# Mutations at the interface of a minibinder and a HEPN domain protein

The starting design was a 63-residue minibinder modelled against a RiboL-PSP-HEPN domain-containing protein from Betaproteobacteria.

Target sequence: MRDLKLPALYKGHPLFTLEEDFDEAREIRRMSGRIISATSAIDQVIAGIIADTIFREVKEYRELVFGSVLSSDWCSLAAKRKLLSIAVEQFDLLSGSKKGELEKSLKKVTQYRNAFAHGTLGHNVTVQELHYFEGSPRRDILDEPYFDELERHFLTAWTLLGEVQLSIKATA

Starting binder: MFSIFSLLSDEEKEQLKKVIEKFGGTPAGPFLLALLDDDDDDSDEEEIAMVLKEIIAALLKKQ

Predicted complex (target, then binder):
């Protein structure tokens, strides 16, 4: 409940702007927080799947590897996606087409999280844009189709991760 | 195969051998070998090597 006064950058406005000066800045911060939180949930589920899969016969090591490696801040979501890809393939946890769908959506989740974590809202009277750098300057138009696609990828990833979890339980 | 394996020191390679010997009869062993054999161009090889090293260290530490 306490409301916070935090600095914000909004392209085309003076430096040291507070987010309370712009409704758009406050709204994008709220949205960014939700996207980052949803990505963290996906990250934790992936870490658990990796640990549950590779240590299912040596469960005394699960919590150690989960805590010291998979949940650590240096172990990126991108790295965990790679570990997950290997686990899903090696243990046949998803069909080939669903594995491809999961990999595609997790890549998009990573991209959306990076864009909102690093992005600055562009100043435009009629169009909201997210400006960020990813190899090169990027500009995303924040319209209804944009958020529809974002939601689809987050929900696809979440659903398929749930199927992986069920597949692990079925073979345990 | 050689890109991740070549990032390991001689000591780290010996630690890997010990882990494979100890855990080769469990899913952990084949998983670590599959991770070494990966040639995915999207992967950051140095980060994956670090993940591998830390998993190995964790597995040997609990002995």
């Amino acid at each position: 409940m306490r409301d916070l006064k935090l600095p914000a950058l909004y392209k085309g406005h003076p430096l040291f702007t507070l987010e309370e000066d712009f409704d758009e800045a406050r709204e994008i911060r709220r949205m960014s927080g939700r996207i980052i939180s949803a990505t963290s949930a996906i990250d934790q589920v992936i870490a658990g799947i990796i640990a549950d899969t590779i240590f299912r016969e040596v469960k005394e090591y699960r919590e150690l590897v989960f805590g010291s490696v998979l949940s650590s801040d240096w172990c990126s979501l991108a790295a965990k996606r790679k570990l997950l890809s290997i686990a899903v393939e090696q243990f046949d946890l998803l069909s080939g087409s669903k594995k491809g769908e999961l990999e595609k959506s997790l890549k998009k989740v990573t991209q959306y999280r990076n864009a909102f974590a690093h992005g600055t809202l562009g100043h435009n009277v009629t169009v909201q844009e997210l400006h960020y750098f990813e190899g090169s300057p990027r500009r995303d138009i924040l319209d209804e189709p944009y958020f529809d696609e974002l939601e689809r990828h987050f929900l696809t990833a979440w659903t398929l991760l749930g199927e992986v979890q069920l597949s692990i339980k079925a073979t345990a | 195969m050689f890109s991740i394996f070549s990032l390991l020191s001689d000591e780290e390679k010996e630690q890997l051998k010990k882990v494979i010997e100890k855990f080769g009869g469990t899913p952990a062993g084949p998983f670590l070998l599959a991770l070494l054999d990966d040639d995915d161009d999207d992967s950051d090889e140095e980060e994956i090597a670090m993940v591998l090293k830390e998993i190995i260290a964790a597995l040997l530490k609990k002995q």

The binder's third and fourth helices lay across a largely hydrophobic surface that included target I54, F55, W74, L83 and I86. The acidic loop between these helices formed salt bridges with target K82 and K107. Every structure and binding outcome described here was computed, not measured. Each design was made by mutating the binder of the working design, the best so far, and was compared with it.

## 1. T26V/L59W

Binder T26, in a loop, touched target E57, while L59 in helix 4 rested against target F55 and Y61. Replacing both was predicted to destabilize the complex greatly. No reliable binding mode emerged, possibly because tryptophan was too bulky for the leucine's place.

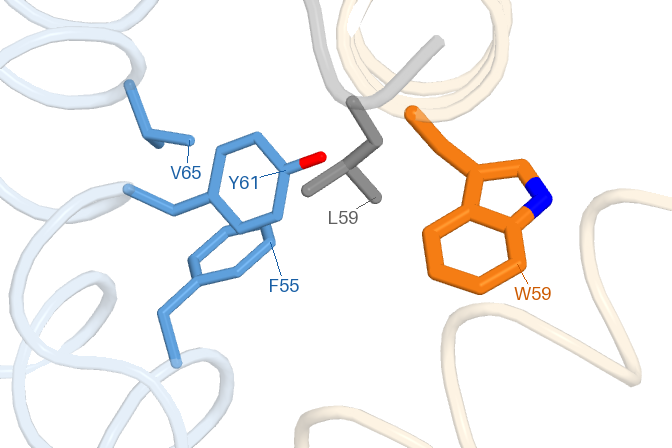
L59W beside target F55, Y61 and V65, with the old side chain gray, the new one orange and target residues blue. Throughout, dashed lines are the polar contacts of just the one model drawn; the text follows the consensus of the predictions, so the two can differ.

## 2. T26V/I48A

Here T26V accompanied a truncation of I48, which contacted target A79 and K82 from helix 4. The prediction was a large destabilization. Valine only grazed target E57, alanine retained just target K82, and binder D40 lost its salt bridge to that lysine. Reduced burial and charge pairing may both have contributed.

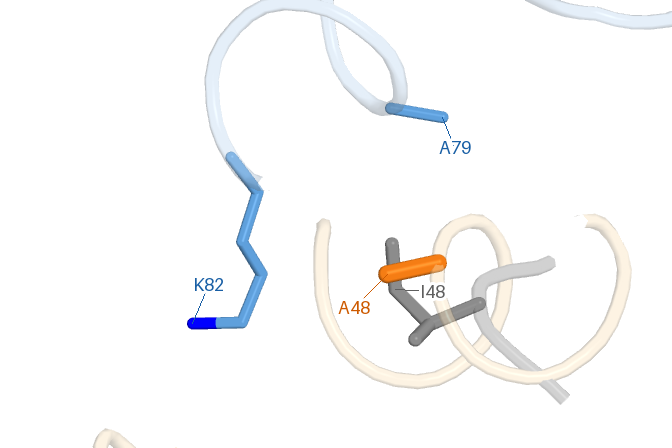
I48A with target A79 and K82.

## 3. P27Y/E54I

P27, early in helix 3, met target I54, E57 and F91, and E54 in helix 4 lay against target V69 and W74. These mutations were predicted to destabilize the complex. Yet the tyrosine added hydrogen bonds to target R56 and E57, and the isoleucine kept the glutamate's partners. The contacts offered no clear explanation.

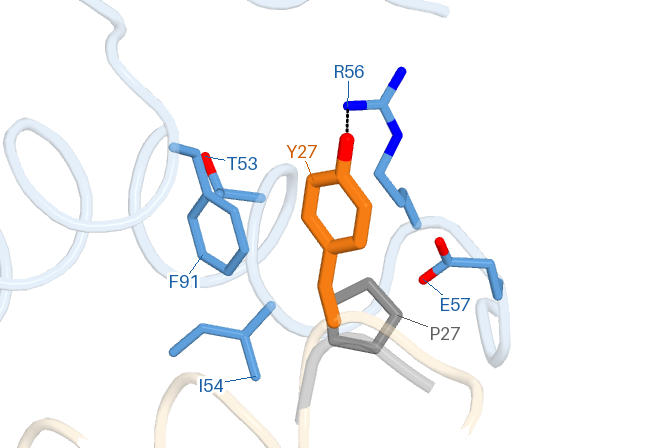
P27Y among target T53, I54, R56, E57 and F91.

## 4. F31V/A34N/K62F

In helix 3, F31 nestled among target I54, L83, I86 and A87, and A34 skimmed target I86 and Q90. Binder K62 leaned on target Y61. The complex was predicted to be far less stable, with no dependable pose. Valine may have underfilled the hydrophobic site, although its effect was not isolated.

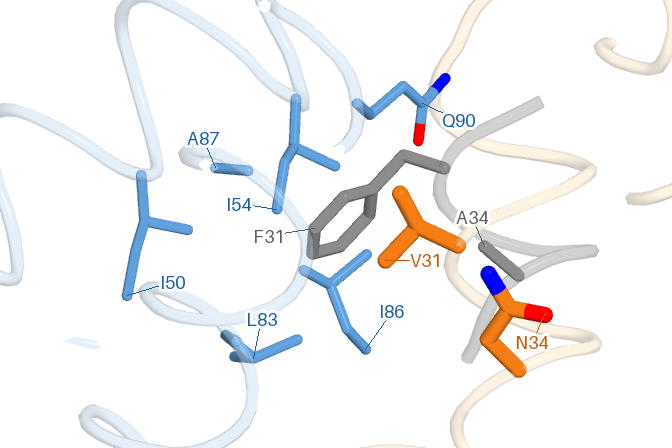
F31V and A34N near target I54, L83, I86, A87 and Q90.

## 5. I48W/Q63I

This design enlarged I48, the neighbour of target A79 and K82, and replaced the terminal Q63, which had no lasting target contact. Severe destabilization was predicted. The binder could not be placed with confidence, perhaps because the indole ring crowded the opposing helix.

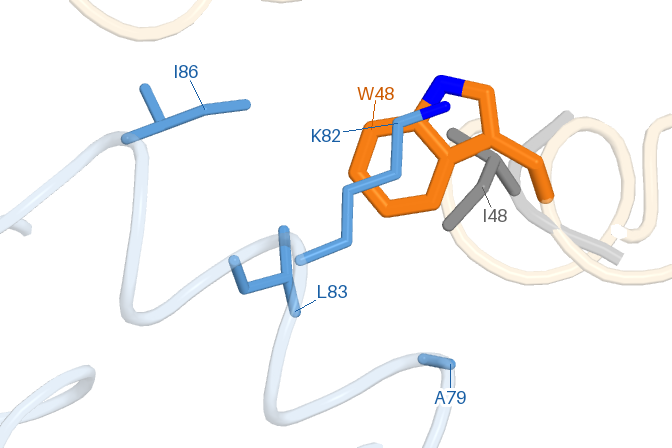
I48W facing target A79, K82, L83 and I86.

## 6. E54P/A58Y

Both mutations fell in helix 4, where E54 touched target V69 and W74 and A58 touched target L64. Together they were predicted to destabilize the complex strongly. The pose was uncertain. Proline lacks the amide hydrogen needed within a helix and may have distorted this one.

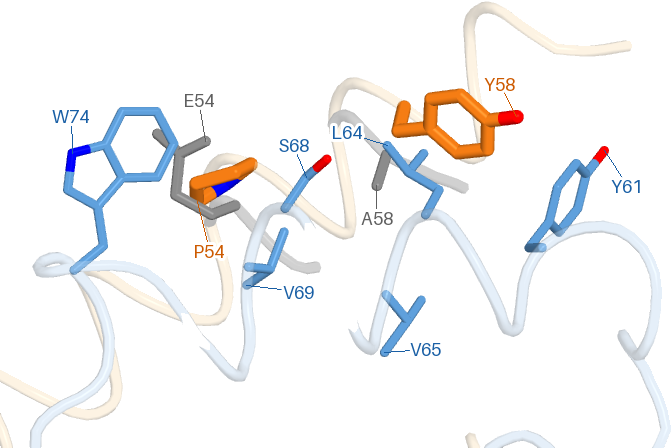
A58Y and E54P with target Y61, L64, V69 and W74.

## 7. A58P/L59H

A58 and L59 together covered target L64, F55 and Y61. Their replacement brought a large predicted loss of stability. No convincing arrangement was found, plausibly because proline disrupted the helix or the more polar histidine suited the aromatic patch poorly.

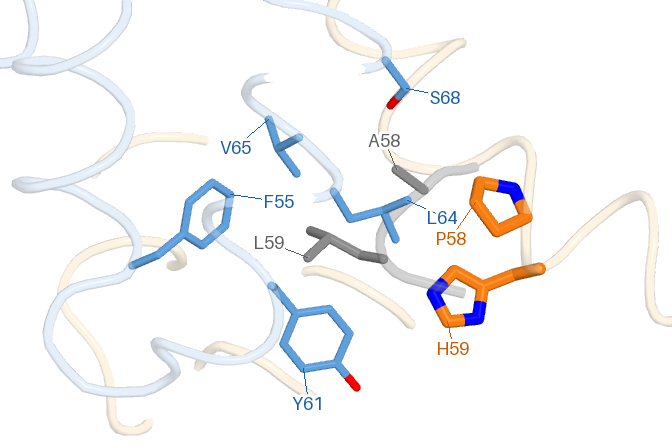
A58P and L59H laid onto the earlier design's pose, near target F55, Y61 and L64.

## 8. I48L/A58F

I48, against target A79 and K82, became its isomer, and A58, against target L64, became aromatic. The pair was predicted to destabilize the complex substantially. Leucine kept both contacts and phenylalanine added target S68, but binder V51 and I55 lost target L83 and V69, respectively. The rigid ring may have shifted helix 4.

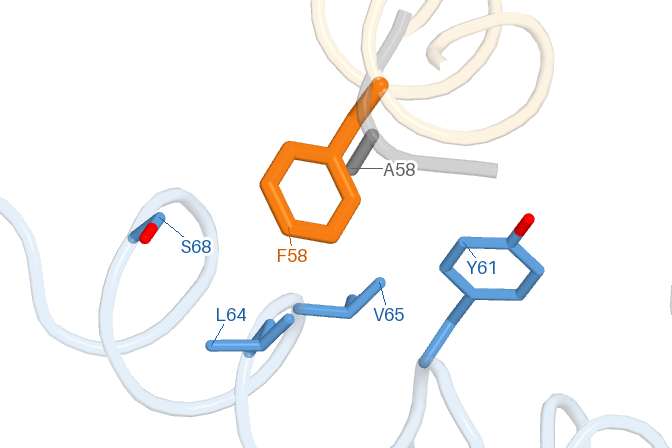
A58F with target Y61, L64, V65 and S68.

## 9. A28F/S43D/L59K

A28 in helix 3 touched target F55 and shared a backbone hydrogen bond with target I54. Loop residue S43 brushed target K82, and L59 met target F55 and Y61. Predicted stability fell sharply, and the binding mode was unresolved. A ring may have obstructed the close backbone approach, while lysine brought charge to a hydrophobic patch.

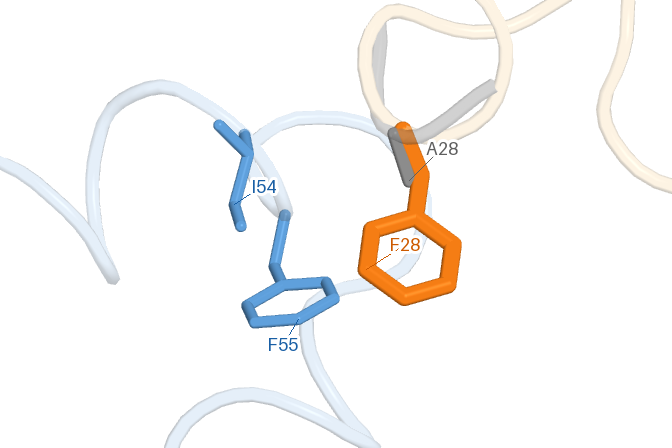
A28F laid onto the earlier design's pose, beside target I54 and F55.

## 10. T26Y/F31L/D40W

These mutations altered T26 beside target E57, F31 in the hollow around target I54 and L83, and D40, which paired with target K82. They were predicted to destabilize the complex markedly. Tyrosine scarcely reached target E57, leucine exchanged target L83 for F91, and tryptophan lay against target K82 and I86. The new nonpolar contacts may not have repaid the lost ring and salt bridge.

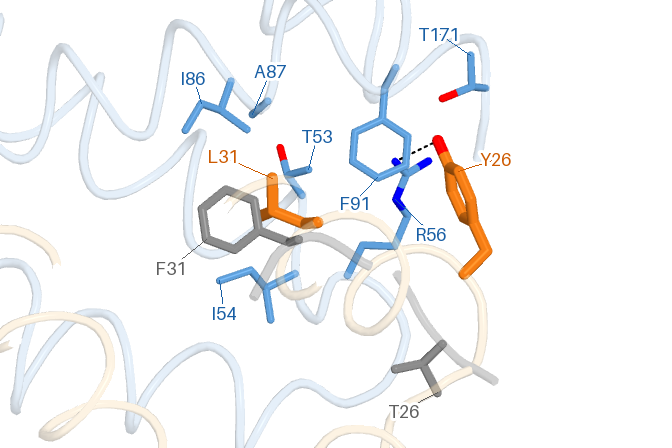
F31L and T26Y with target T53, I54, R56, I86, A87 and F91.

## 11. F23Y/D44E

F23 in helix 2 contacted target V58 and Y61, whereas loop residue D44 had no consistent partner. This design was predicted to stabilize the complex, and it became the working design. Tyrosine kept both contacts and added a hydrogen bond to target Y61, and the longer glutamate reached target A78 and A79. Either mutation could have helped by extending reach while preserving the side chain's character.

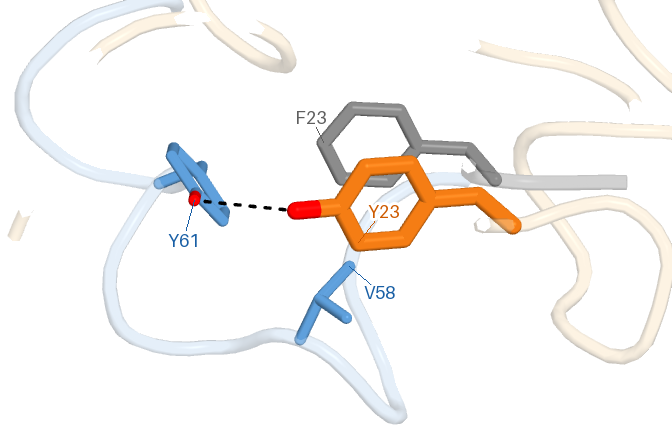
F23Y with target V58 and Y61.

## 12. Y23E/V51W

Y23 touched target V58 and hydrogen-bonded to target Y61, while V51 in helix 4 sat among target V69, W74 and L83. The mutated complex was predicted to be much less stable. Glutamate kept only a faint contact with target V58, although tryptophan added target F55 and L70. Losing the tyrosine or overfilling the valine's site could have been responsible.

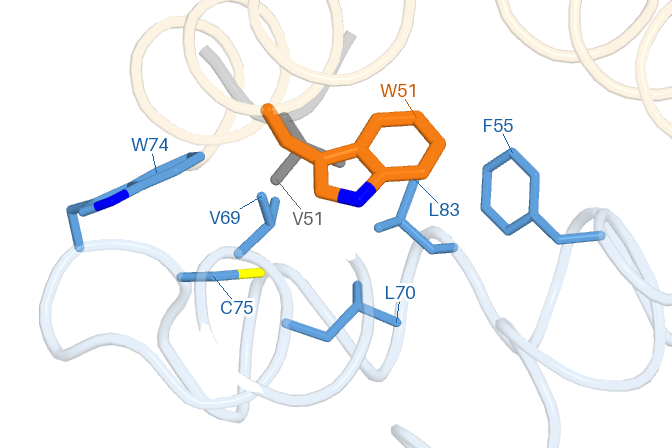
V51W among target F55, V69, L70, W74 and L83.

## 13. F31V/I48V/E54Q

F31 now contacted target F91 as well as I54, L83, I86 and A87. Binder I48 touched target K82, and binder E54 touched target V69 and W74. A major destabilization was predicted. As in design 4, which shared F31V, no trustworthy pose resulted, again suggesting that valine was too small there.

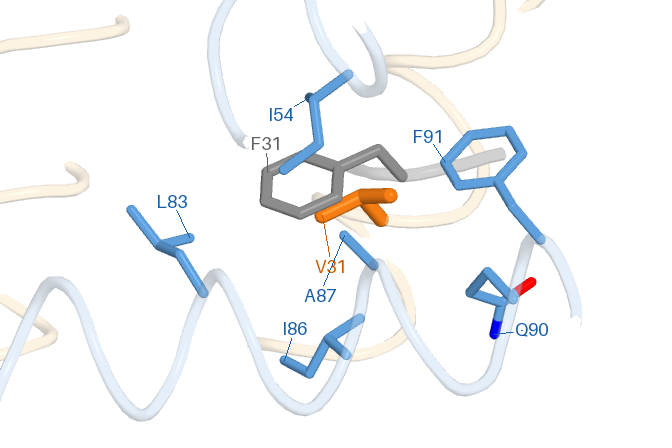
F31V with target I54, L83, I86, A87 and F91.

## 14. Y23F/F31M/E44Q

This design removed the Y23 hydroxyl, which bonded to target Y61, replaced F31 in its hydrophobic hollow, and neutralized E44 beside target A78 and A79. It was predicted to destabilize the complex considerably. The hydrogen bond vanished, methionine gained target F55 but lost A87 and F91, and glutamine hardly met target A78. Binder E47 also lost its bond to the target S76 backbone, so the cost may have been spread across several sites.

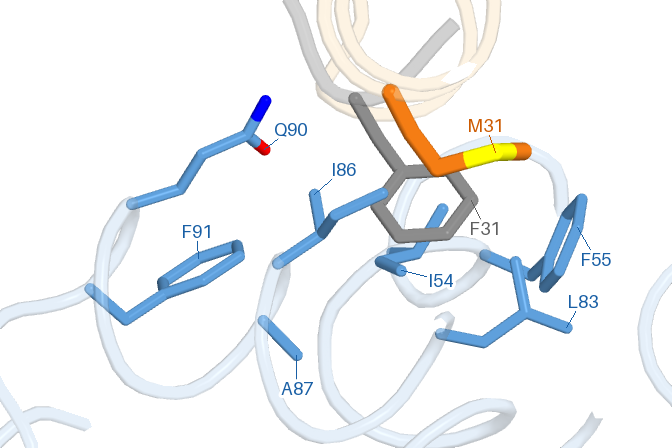
F31M with target I54, F55, L83, I86, A87 and F91.

## 15. P27L/E44F

In the working design, P27 touched target I54, R56, E57 and F91, and E44 touched target A78 and A79. Mutating both led to a steep predicted drop in stability. Leucine gained a backbone hydrogen bond to target E57 but lost target I54, and phenylalanine found no new partners. Together with design 3, this suggested that proline's rigidity helped position helix 3.

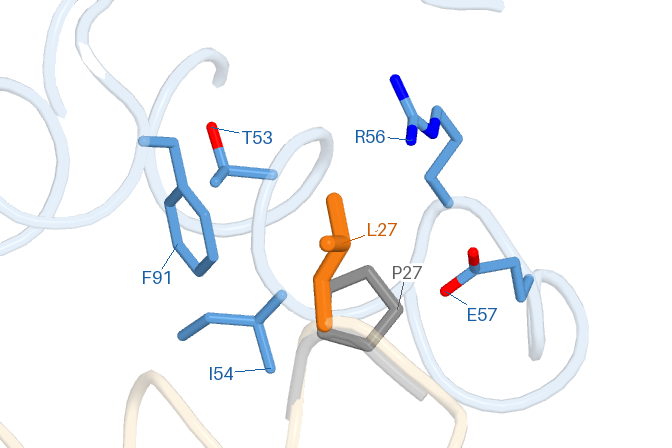
P27L near target T53, I54, R56, E57 and F91.

## 16. S3K/P30R/A58I

S3 in helix 1 made no steady target contact, P30 in helix 3 touched target Q90, and A58 touched only target L64. The three mutations were predicted to stabilize the complex and were carried forward. Lysine stayed off the interface, while arginine hydrogen-bonded to the target Q90 backbone and lay against target F91. Isoleucine contacted target F55, Y61, L64 and V65, perhaps fitting where aromatic rings had not. These gains apparently outweighed the loss of Y23's contacts, though none was tested alone.

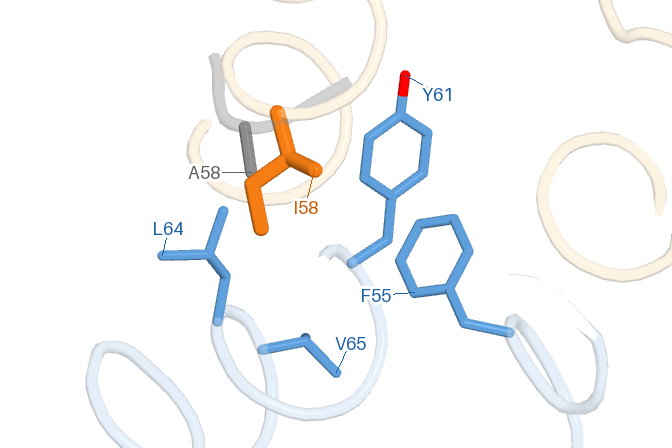
A58I among target F55, Y61, L64 and V65.

The best design overall was design 16, which carried S3K/F23Y/P30R/D44E/A58I. Its interface was modelled with confidence, and the complex was predicted to be far more stable than at the start.

Final binder: MFKIFSLLSDEEKEQLKKVIEKYGGTPAGRFLLALLDDDDDDSEEEEIAMVLKEIIAILLKKQ

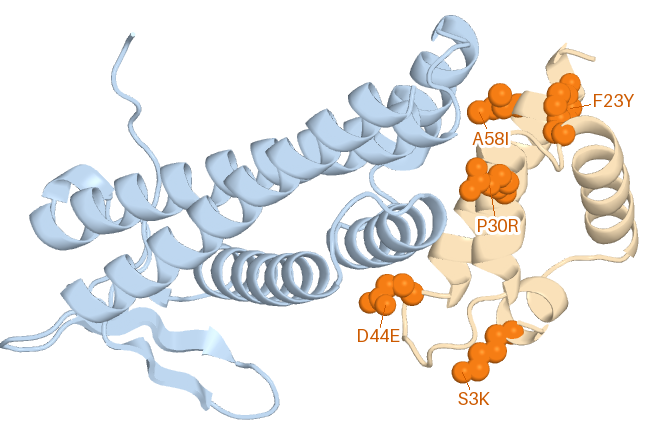
The final complex, with the target pale blue, the binder pale orange and side chains that differ from the start as orange spheres.

The predictions favored a closely fitted hydrophobic centre. On binder helix 3, this meant proline at 27, a small residue at 28 beside the target I54 backbone, and phenylalanine at 31 among target I54, L83, I86, A87 and F91. On helix 4, it meant aliphatic side chains: I48 against target K82 and L83, V51 against target V69 and W74, and I58 and L59 against target F55 and Y61.

Around that centre, the favored design placed binder D38, D40 and D42 near target K82, E44 beside target A78 and A79, E47 against target S76, and R30 at the target Q90 backbone. Tyrosine at 23 was retained, although its contacts did not persist.

The predictions disfavored designs with prolines inside helix 4, aromatic residues at 28, 48, 51 or 58, or replacements for P27, F31 or L59. Because every design combined mutations, these preferences remained inferences about individual positions.